The target is 6,7-dimethyl-8-ribityllumazine synthase from Virgisporangium.

Target sequence: MSGWGQPEGASVDASGLRLGVVATRWHGVLVEQMLERARAAAKECGVADVLEARVSGSVELSVVAQALAGRCDAVVALGVVVRGDTAHFEYVCKSVTEGLTRVALDASTPVAHGVLTVDSIGQARDRAGFEDSREDKGWSATVAALEAAVTLRDLPA

Starting minibinder: SNNMSEFEKFFKYLRELGYLVKVEEVLKNPKIKKLLEKYSYEEIMSMSPEEVKSLMEKVKKILEA

Structure prediction before any mutation:
Amino acid sequence: MSGWGQPEGASVDASGLRLGVVATRWHGVLVEQMLERARAAAKECGVADVLEARVSGSVELSVVAQALAGRCDAVVALGVVVRGDTAHFEYVCKSVTEGLTRVALDASTPVAHGVLTVDSIGQARDRAGFEDSREDKGWSATVAALEAAVTLRDLPA
Amino acid sequence: SNNMSEFEKFFKYLRELGYLVKVEEVLKNPKIKKLLEKYSYEEIMSMSPEEVKSLMEKVKKILEA
């Protein structure tokens, strides 16, 4: 994958759906890139209605994601947790994952985990969707959330 | 001192992100130290790419003076 020029990411027709995006301010360079990729993916999927919110750090993502899930058809949470940023790396990663999963199930609303949990800044950069990144987490998480929302919408009554 | 440890982490972080920064030269310059005292570590780590670009332009001007 790395070094092979990546085609534009997958998309889905999500016209008419409302997307919520909550992103941390912490690690602003990385998170702003992922946010731009999420916006691009939403546009590619036909989403015109995007509700964005910002929080200080990753542990604050879940409560805002909960509010967005009540207002939107799909939610994406964006952030970065780097081993060494906090004495409690594993606790923060677990807290974020468990919180976002609970929000999704409680609200019956897709909440994509676009939080990079990594050992180094280089790993995070490689997944944040810069031109030379191997992965595009902001894009892929957004498409995944919208795909799930379309699936939920299309389930028979 | 303690703040300089945090600023060292910040500039190493920027270098890992691809910014051209000579970390040791930046950290020992008194005018750059004074510039950085305006910020907490949380503030500089939360900067957008545009804010980082602006900061690095100021750093560059100080180093070239």

All structures and effects on binding described here are computed rather than measured.

## Variant 1: position 43

The mutation is E to K at position 43, a site in the binder's fourth helix with no stable target contact. It is expected to reduce affinity, so the starting sequence remains the working design. K43 makes no stable contact either, and binder L17 loses its contact with target R125. Any effect of the charge reversal is probably indirect.

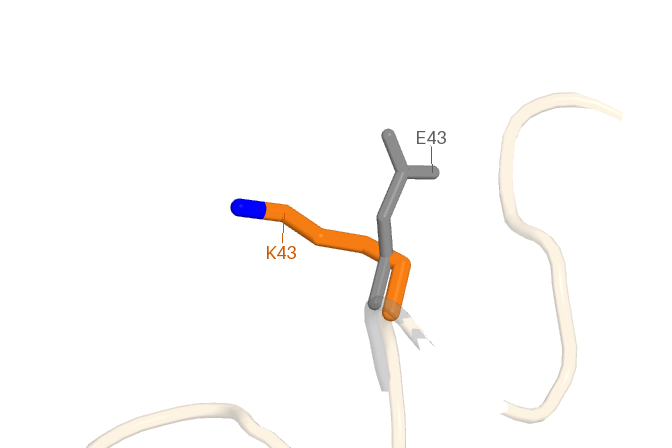
E to K at position 43, with the old side chain gray and the new one orange; target residues, blue in these close-ups, are too distant to be drawn. Only one of the repeated predictions is pictured each time, with dashes for its possible hydrogen bonds; the discussion ignores those that don't recur across predictions.

## Variant 2: position 48

Binder S48, in the loop before the fifth helix, rests against target E32. Changing S to D at position 48 is predicted to be beneficial, and this becomes the working design. D48 only grazes target G28 and E32, so the contacts do not explain the gain. Aspartate often caps the start of a helix and may steady this turn.

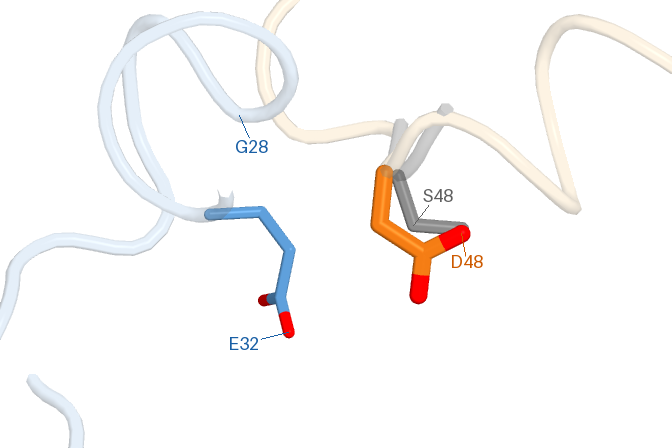
S to D at position 48, with target G28 and E32.

## Variant 3: positions 13, 16 and 19

This variant combines Y to M at position 13, E to R at position 16 and Y to H at position 19. In the binder's first helix, Y13 lies against target H27 and I121 and hydrogen-bonds to the V29 backbone, while E16 contacts I121. Binder Y19, in the following loop, brushes target V29. The combination is expected to reduce affinity sharply and is dropped. No reliable binding mode emerges. Losing the ring and hydroxyl of Y13 could matter, but no mutation is isolated.

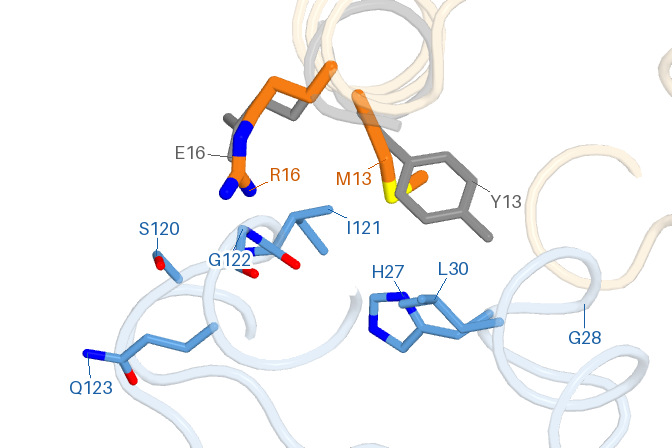
Y to M at position 13 and E to R at position 16, overlaid on the earlier pose near target H27, L30 and I121.

## Variant 4: positions 13, 16 and 17

Here the mutations are Y to K at position 13, E to M at position 16 and L to K at position 17. Binder Y13 and E16 both touch target I121. Binder L17 nestles among target V29, L30, I121 and R125, and its backbone hydrogen-bonds to R125. The set is predicted to be strongly deleterious, and the binder's placement becomes uncertain. Two lysines plausibly suit this largely hydrophobic patch poorly, since burying charge is costly.

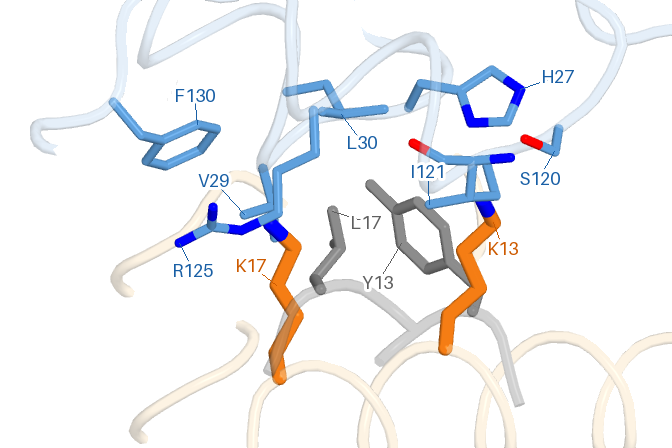
Y to K at position 13 and L to K at position 17, overlaid on the earlier pose near target V29, L30, I121 and R125.

## Variant 5: position 49

Binder P49 opens the fifth helix against target V29 and E32. With P to S at position 49, affinity is expected to fall steeply, so proline stays. S49 hydrogen-bonds to target E32, R54 and the R25 backbone, and binder V52 settles against target V29. However, binder Y13 and E42 lose their hydrogen bonds to target V29 and S56, and binder L17 leaves target R125. Proline's rigid ring probably holds an arrangement that the new polar contacts cannot replace.

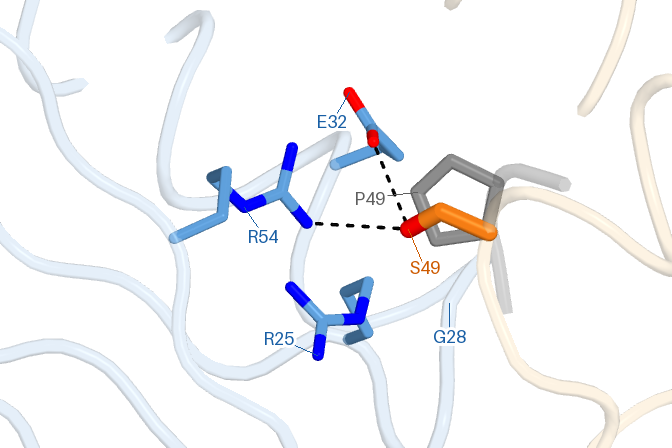
P to S at position 49, with the old binder overlaid on the new pose near target R25, G28, E32 and R54.

## Variant 6: position 46

The mutation is S to N at position 46, where the binder's fourth helix meets target R25. It is predicted to be highly deleterious and is not kept. N46 still touches R25, binder E16 gains a hydrogen bond to the target G122 backbone, and binder V52 closes on target V29. These contacts do not account for the loss.

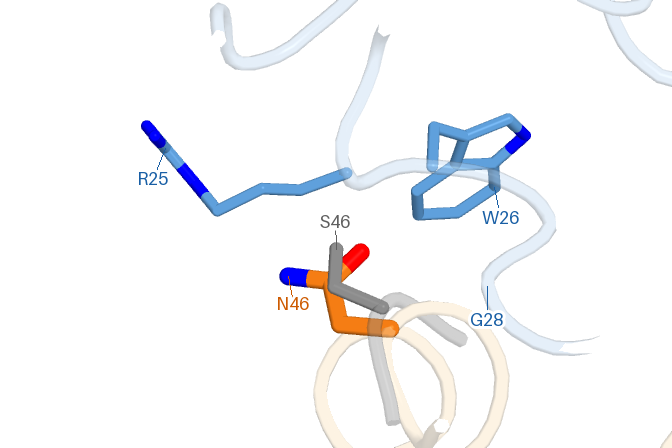
S to N at position 46, with target R25, W26 and G28.

## Variant 7: position 43

E to K at position 43 returns, now alongside D48, at a site still clear of the target. It is expected to reduce affinity greatly. K43 finds no partner, while binder Y13 loses target H27 and its bond to V29, and binder E42 loses its bond to target S56. Again the effect looks indirect.

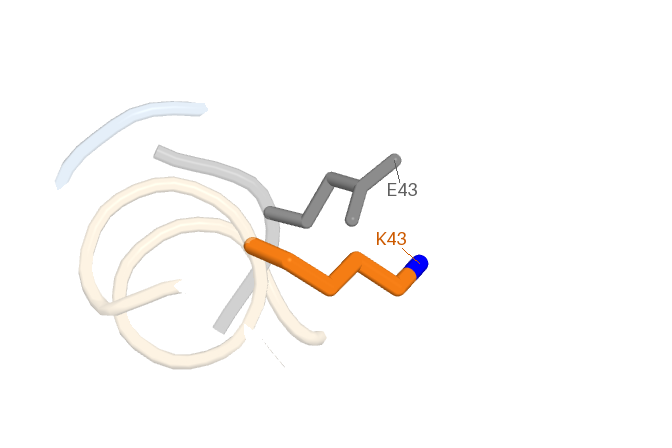
E to K at position 43, with no target residue near enough to draw.

## Variant 8: positions 16, 19 and 52

This variant makes E to T at position 16, Y to W at position 19 and V to A at position 52. Binder E16 contacts target I121, while binder Y19 and V52 skim target V29. A large drop in affinity is predicted, and the working design stands. With no dependable pose, the cause is unresolved, though reshaping both residues beside V29 may contribute.

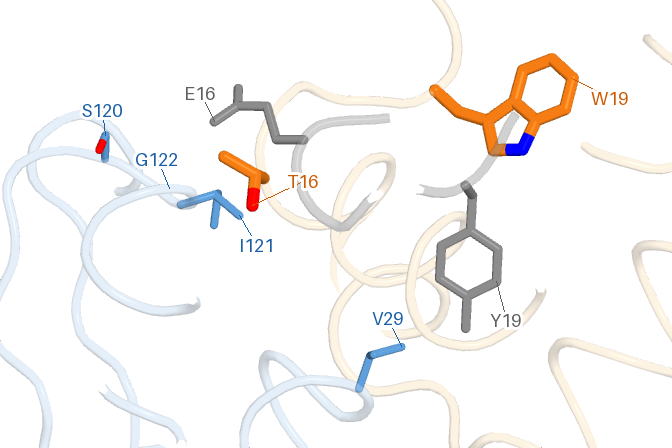
E to T at position 16 and Y to W at position 19, overlaid on the earlier pose near target V29, I121 and G122.

## Variant 9: positions 46, 48 and 54

S to N at position 46 is joined by D to S at position 48 and S to K at position 54. Binder S46 touches target R25, D48 lightly meets target G28 and E32, and S54 has no lasting contact. Together they are predicted to be strongly deleterious. N46 adds a hydrogen bond to the target W26 backbone and S48 rests on E32, but binder Y13 and L17 lose contacts with target H27, V29 and R125. The first helix apparently sits less well, though no single mutation can be blamed.

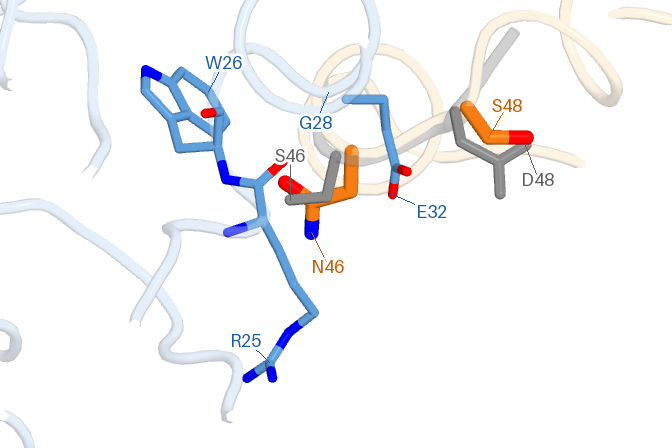
S to N at position 46 and D to S at position 48, with target R25, W26, G28 and E32.

## Variant 10: positions 45, 48 and 52

The mutations are M to R at position 45, D to S at position 48 and V to L at position 52. Binder M45 lies against target W26 and H27, forming backbone-to-backbone hydrogen bonds with H27 and G28; binder D48 and V52 make only glancing contacts. Affinity is expected to drop substantially, and the model cannot place the binder reliably. A charged arginine may fit methionine's seat poorly, although it is not tested alone.

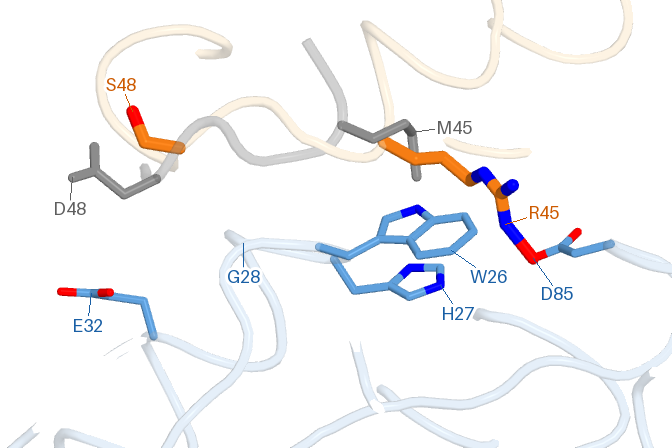
M to R at position 45 and D to S at position 48, with target W26, H27, G28, E32 and D85.

## Variant 11: position 16

Binder E16, which leans on target I121, is changed alone: E to H at position 16. This is predicted to be severely deleterious and leaves no trustworthy pose. Target I121 and G122 begin a helix, where exposed backbone amides tend to favor an acidic partner, which may explain the preference for glutamate.

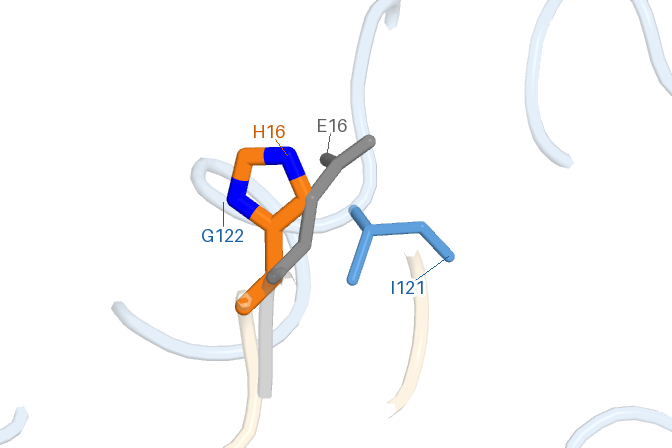
E to H at position 16, with target I121 and G122.

## Variant 12: positions 13, 42 and 45

Y to K at position 13 accompanies E to A at position 42 and M to P at position 45. Binder Y13 contacts target H27, V29 and I121, binder E42 and M45 both touch target W26, and E42 hydrogen-bonds to target S56. The trio is expected to reduce affinity drastically, and no clear docking remains. Both contacting helices are altered, and proline may distort the backbone that pairs with target H27 and G28.

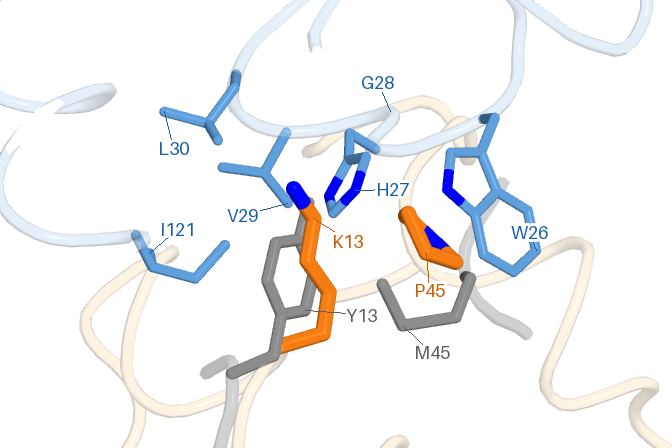
Y to K at position 13 and M to P at position 45, overlaid on the earlier pose near target W26, H27, G28 and I121.

## Variant 13: positions 8, 44 and 56

This variant has E to I at position 8, I to L at position 44 and M to L at position 56, in the binder's first, fourth and fifth helices. None of the original residues holds a target contact. The combination is expected to enhance affinity and becomes the working design. The replacements also stay clear of the target. Better packing within the binder is a possible reason, but the credit cannot be divided.

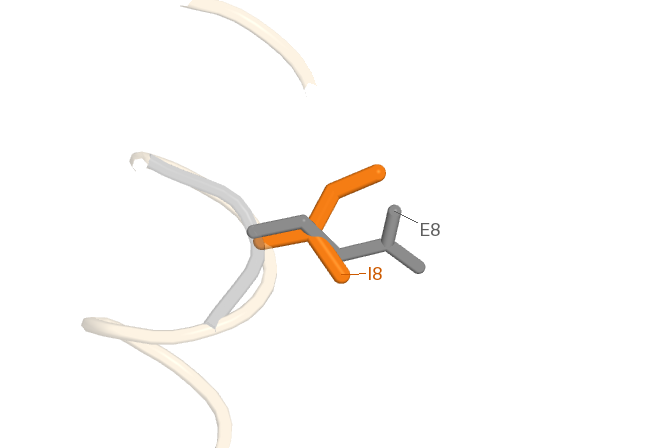
E to I at position 8, with no target residue near enough to draw.

## Variant 14: positions 45, 46 and 48

The mutations are M to L at position 45, S to V at position 46 and D to I at position 48. These binder residues currently touch target W26, R25 and E32, respectively. The set is predicted to be very deleterious, with no credible pose. Three branched side chains may hinder the turn whose backbone pairs with the target.

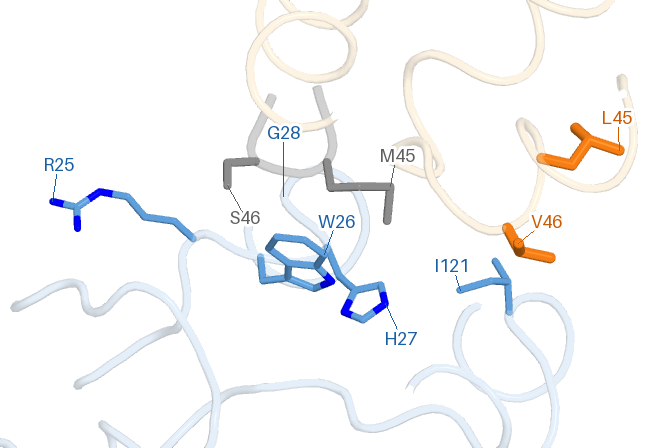
M to L at position 45 and S to V at position 46, overlaid on the earlier pose near target R25, W26, H27 and G28.

## Variant 15: position 42

Binder E42 lies against target W26 and hydrogen-bonds to S56. Swapping E to K at position 42 is predicted to be neutral, and glutamate is retained. K42 keeps both interactions, suggesting that a long side chain with a polar tip matters more here than the sign of its charge.

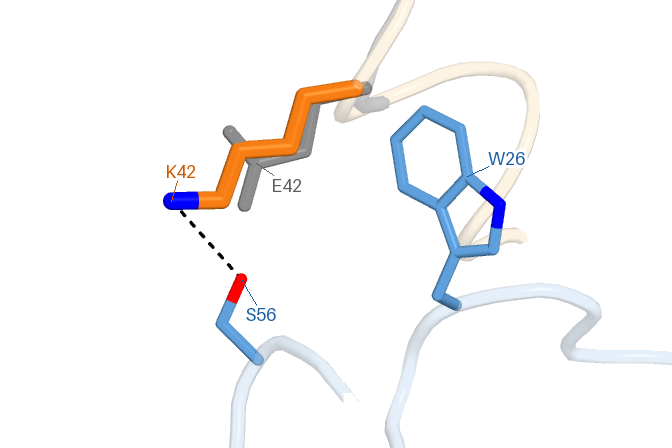
E to K at position 42, with target W26 and S56.

## Variant 16: positions 13, 45 and 46

Y to R at position 13 is combined with M to Q at position 45 and S to Y at position 46. Binder Y13 meets target H27, V29 and I121, while binder M45 and S46 touch target W26 and R25. A major loss of affinity is expected, and the pose is unresolved. Added polarity at 13 and 45, or bulk at 46, could be responsible.

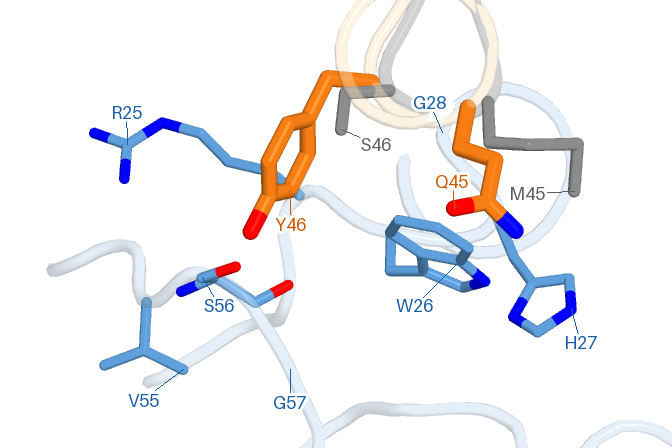
S to Y at position 46 and M to Q at position 45, overlaid on the earlier pose near target R25, W26 and H27.

## Variant 17: position 16

In the working design, binder E16 touches target I121 and also hydrogen-bonds to the G122 backbone. The mutation E to Y at position 16 is expected to reduce affinity markedly. Y16 rests against both residues but loses the hydrogen bond. As with histidine, a ring seems a poor substitute for a carboxylate here.

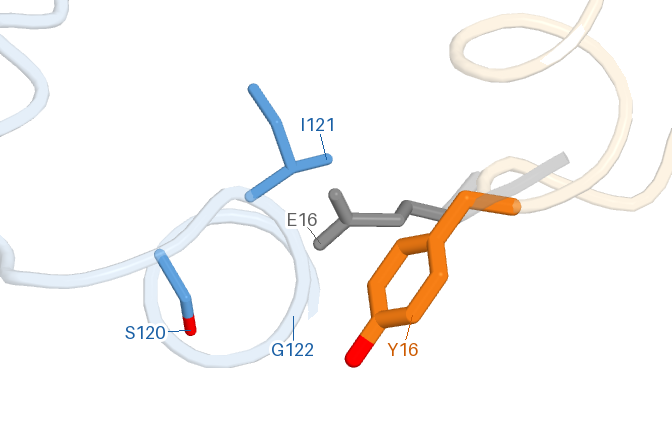
E to Y at position 16, with target S120, I121 and G122.

## Variant 18: position 46

S to N at position 46, beside target R25, is now tried with I8, L44 and L56 present. It is predicted to be neutral, so serine stays. N46 keeps the R25 contact and hydrogen-bonds to the target W26 backbone. Given its earlier penalty, asparagine's effect appears to depend on the rest of the binder.

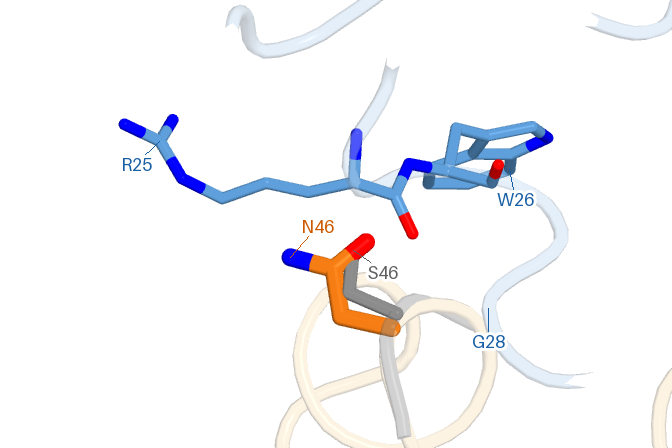
S to N at position 46, with target R25, W26 and G28.

## What the predictions favor

The best design is variant 13, carrying S to D at position 48, E to I at position 8, I to L at position 44 and M to L at position 56. Its interface is modelled with confidence, and it is expected to bind far better than the starting design.

Final sequence: SNNMSEFIKFFKYLRELGYLVKVEEVLKNPKIKKLLEKYSYEELMSMDPEEVKSLLEKVKKILEA

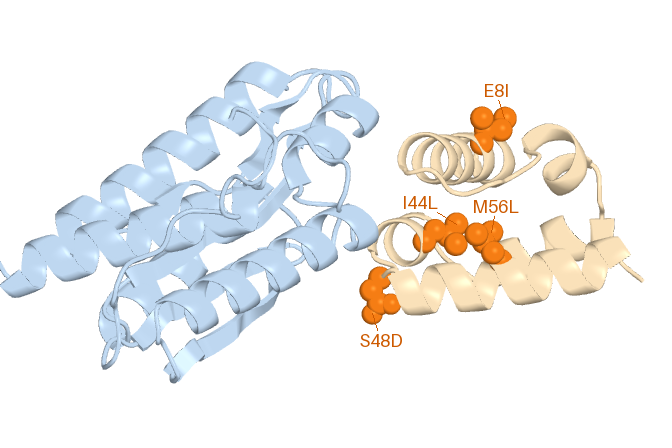
The final complex, with the target pale blue, the binder pale orange and side chains that differ from the start as orange spheres.

The predictions favor two contact regions. On the binder's first helix, hydrophobic Y13 and L17 cover the target patch formed by H27, V29, L30, I121 and R125, while acidic E16 reaches the target G122 backbone. Further along the binder, Y41, E42 and M45 lie against target W26, and the backbones of M45 and M47 pair with target H27, G28 and V29. Binder D48 and a rigid P49 complete this region beside target E32.

Binder position 42 accepts a long polar residue of either charge, and position 46 does most consistently with a small serine. The predictions disfavor rings at 16, serine at 49 and lysine at 43. Replacing Y13, L17 or M45 also looks risky, although these were only changed in combinations. Extra hydrogen bonds do not guarantee higher predicted affinity, whereas hydrophobic substitutions away from the interface can raise it.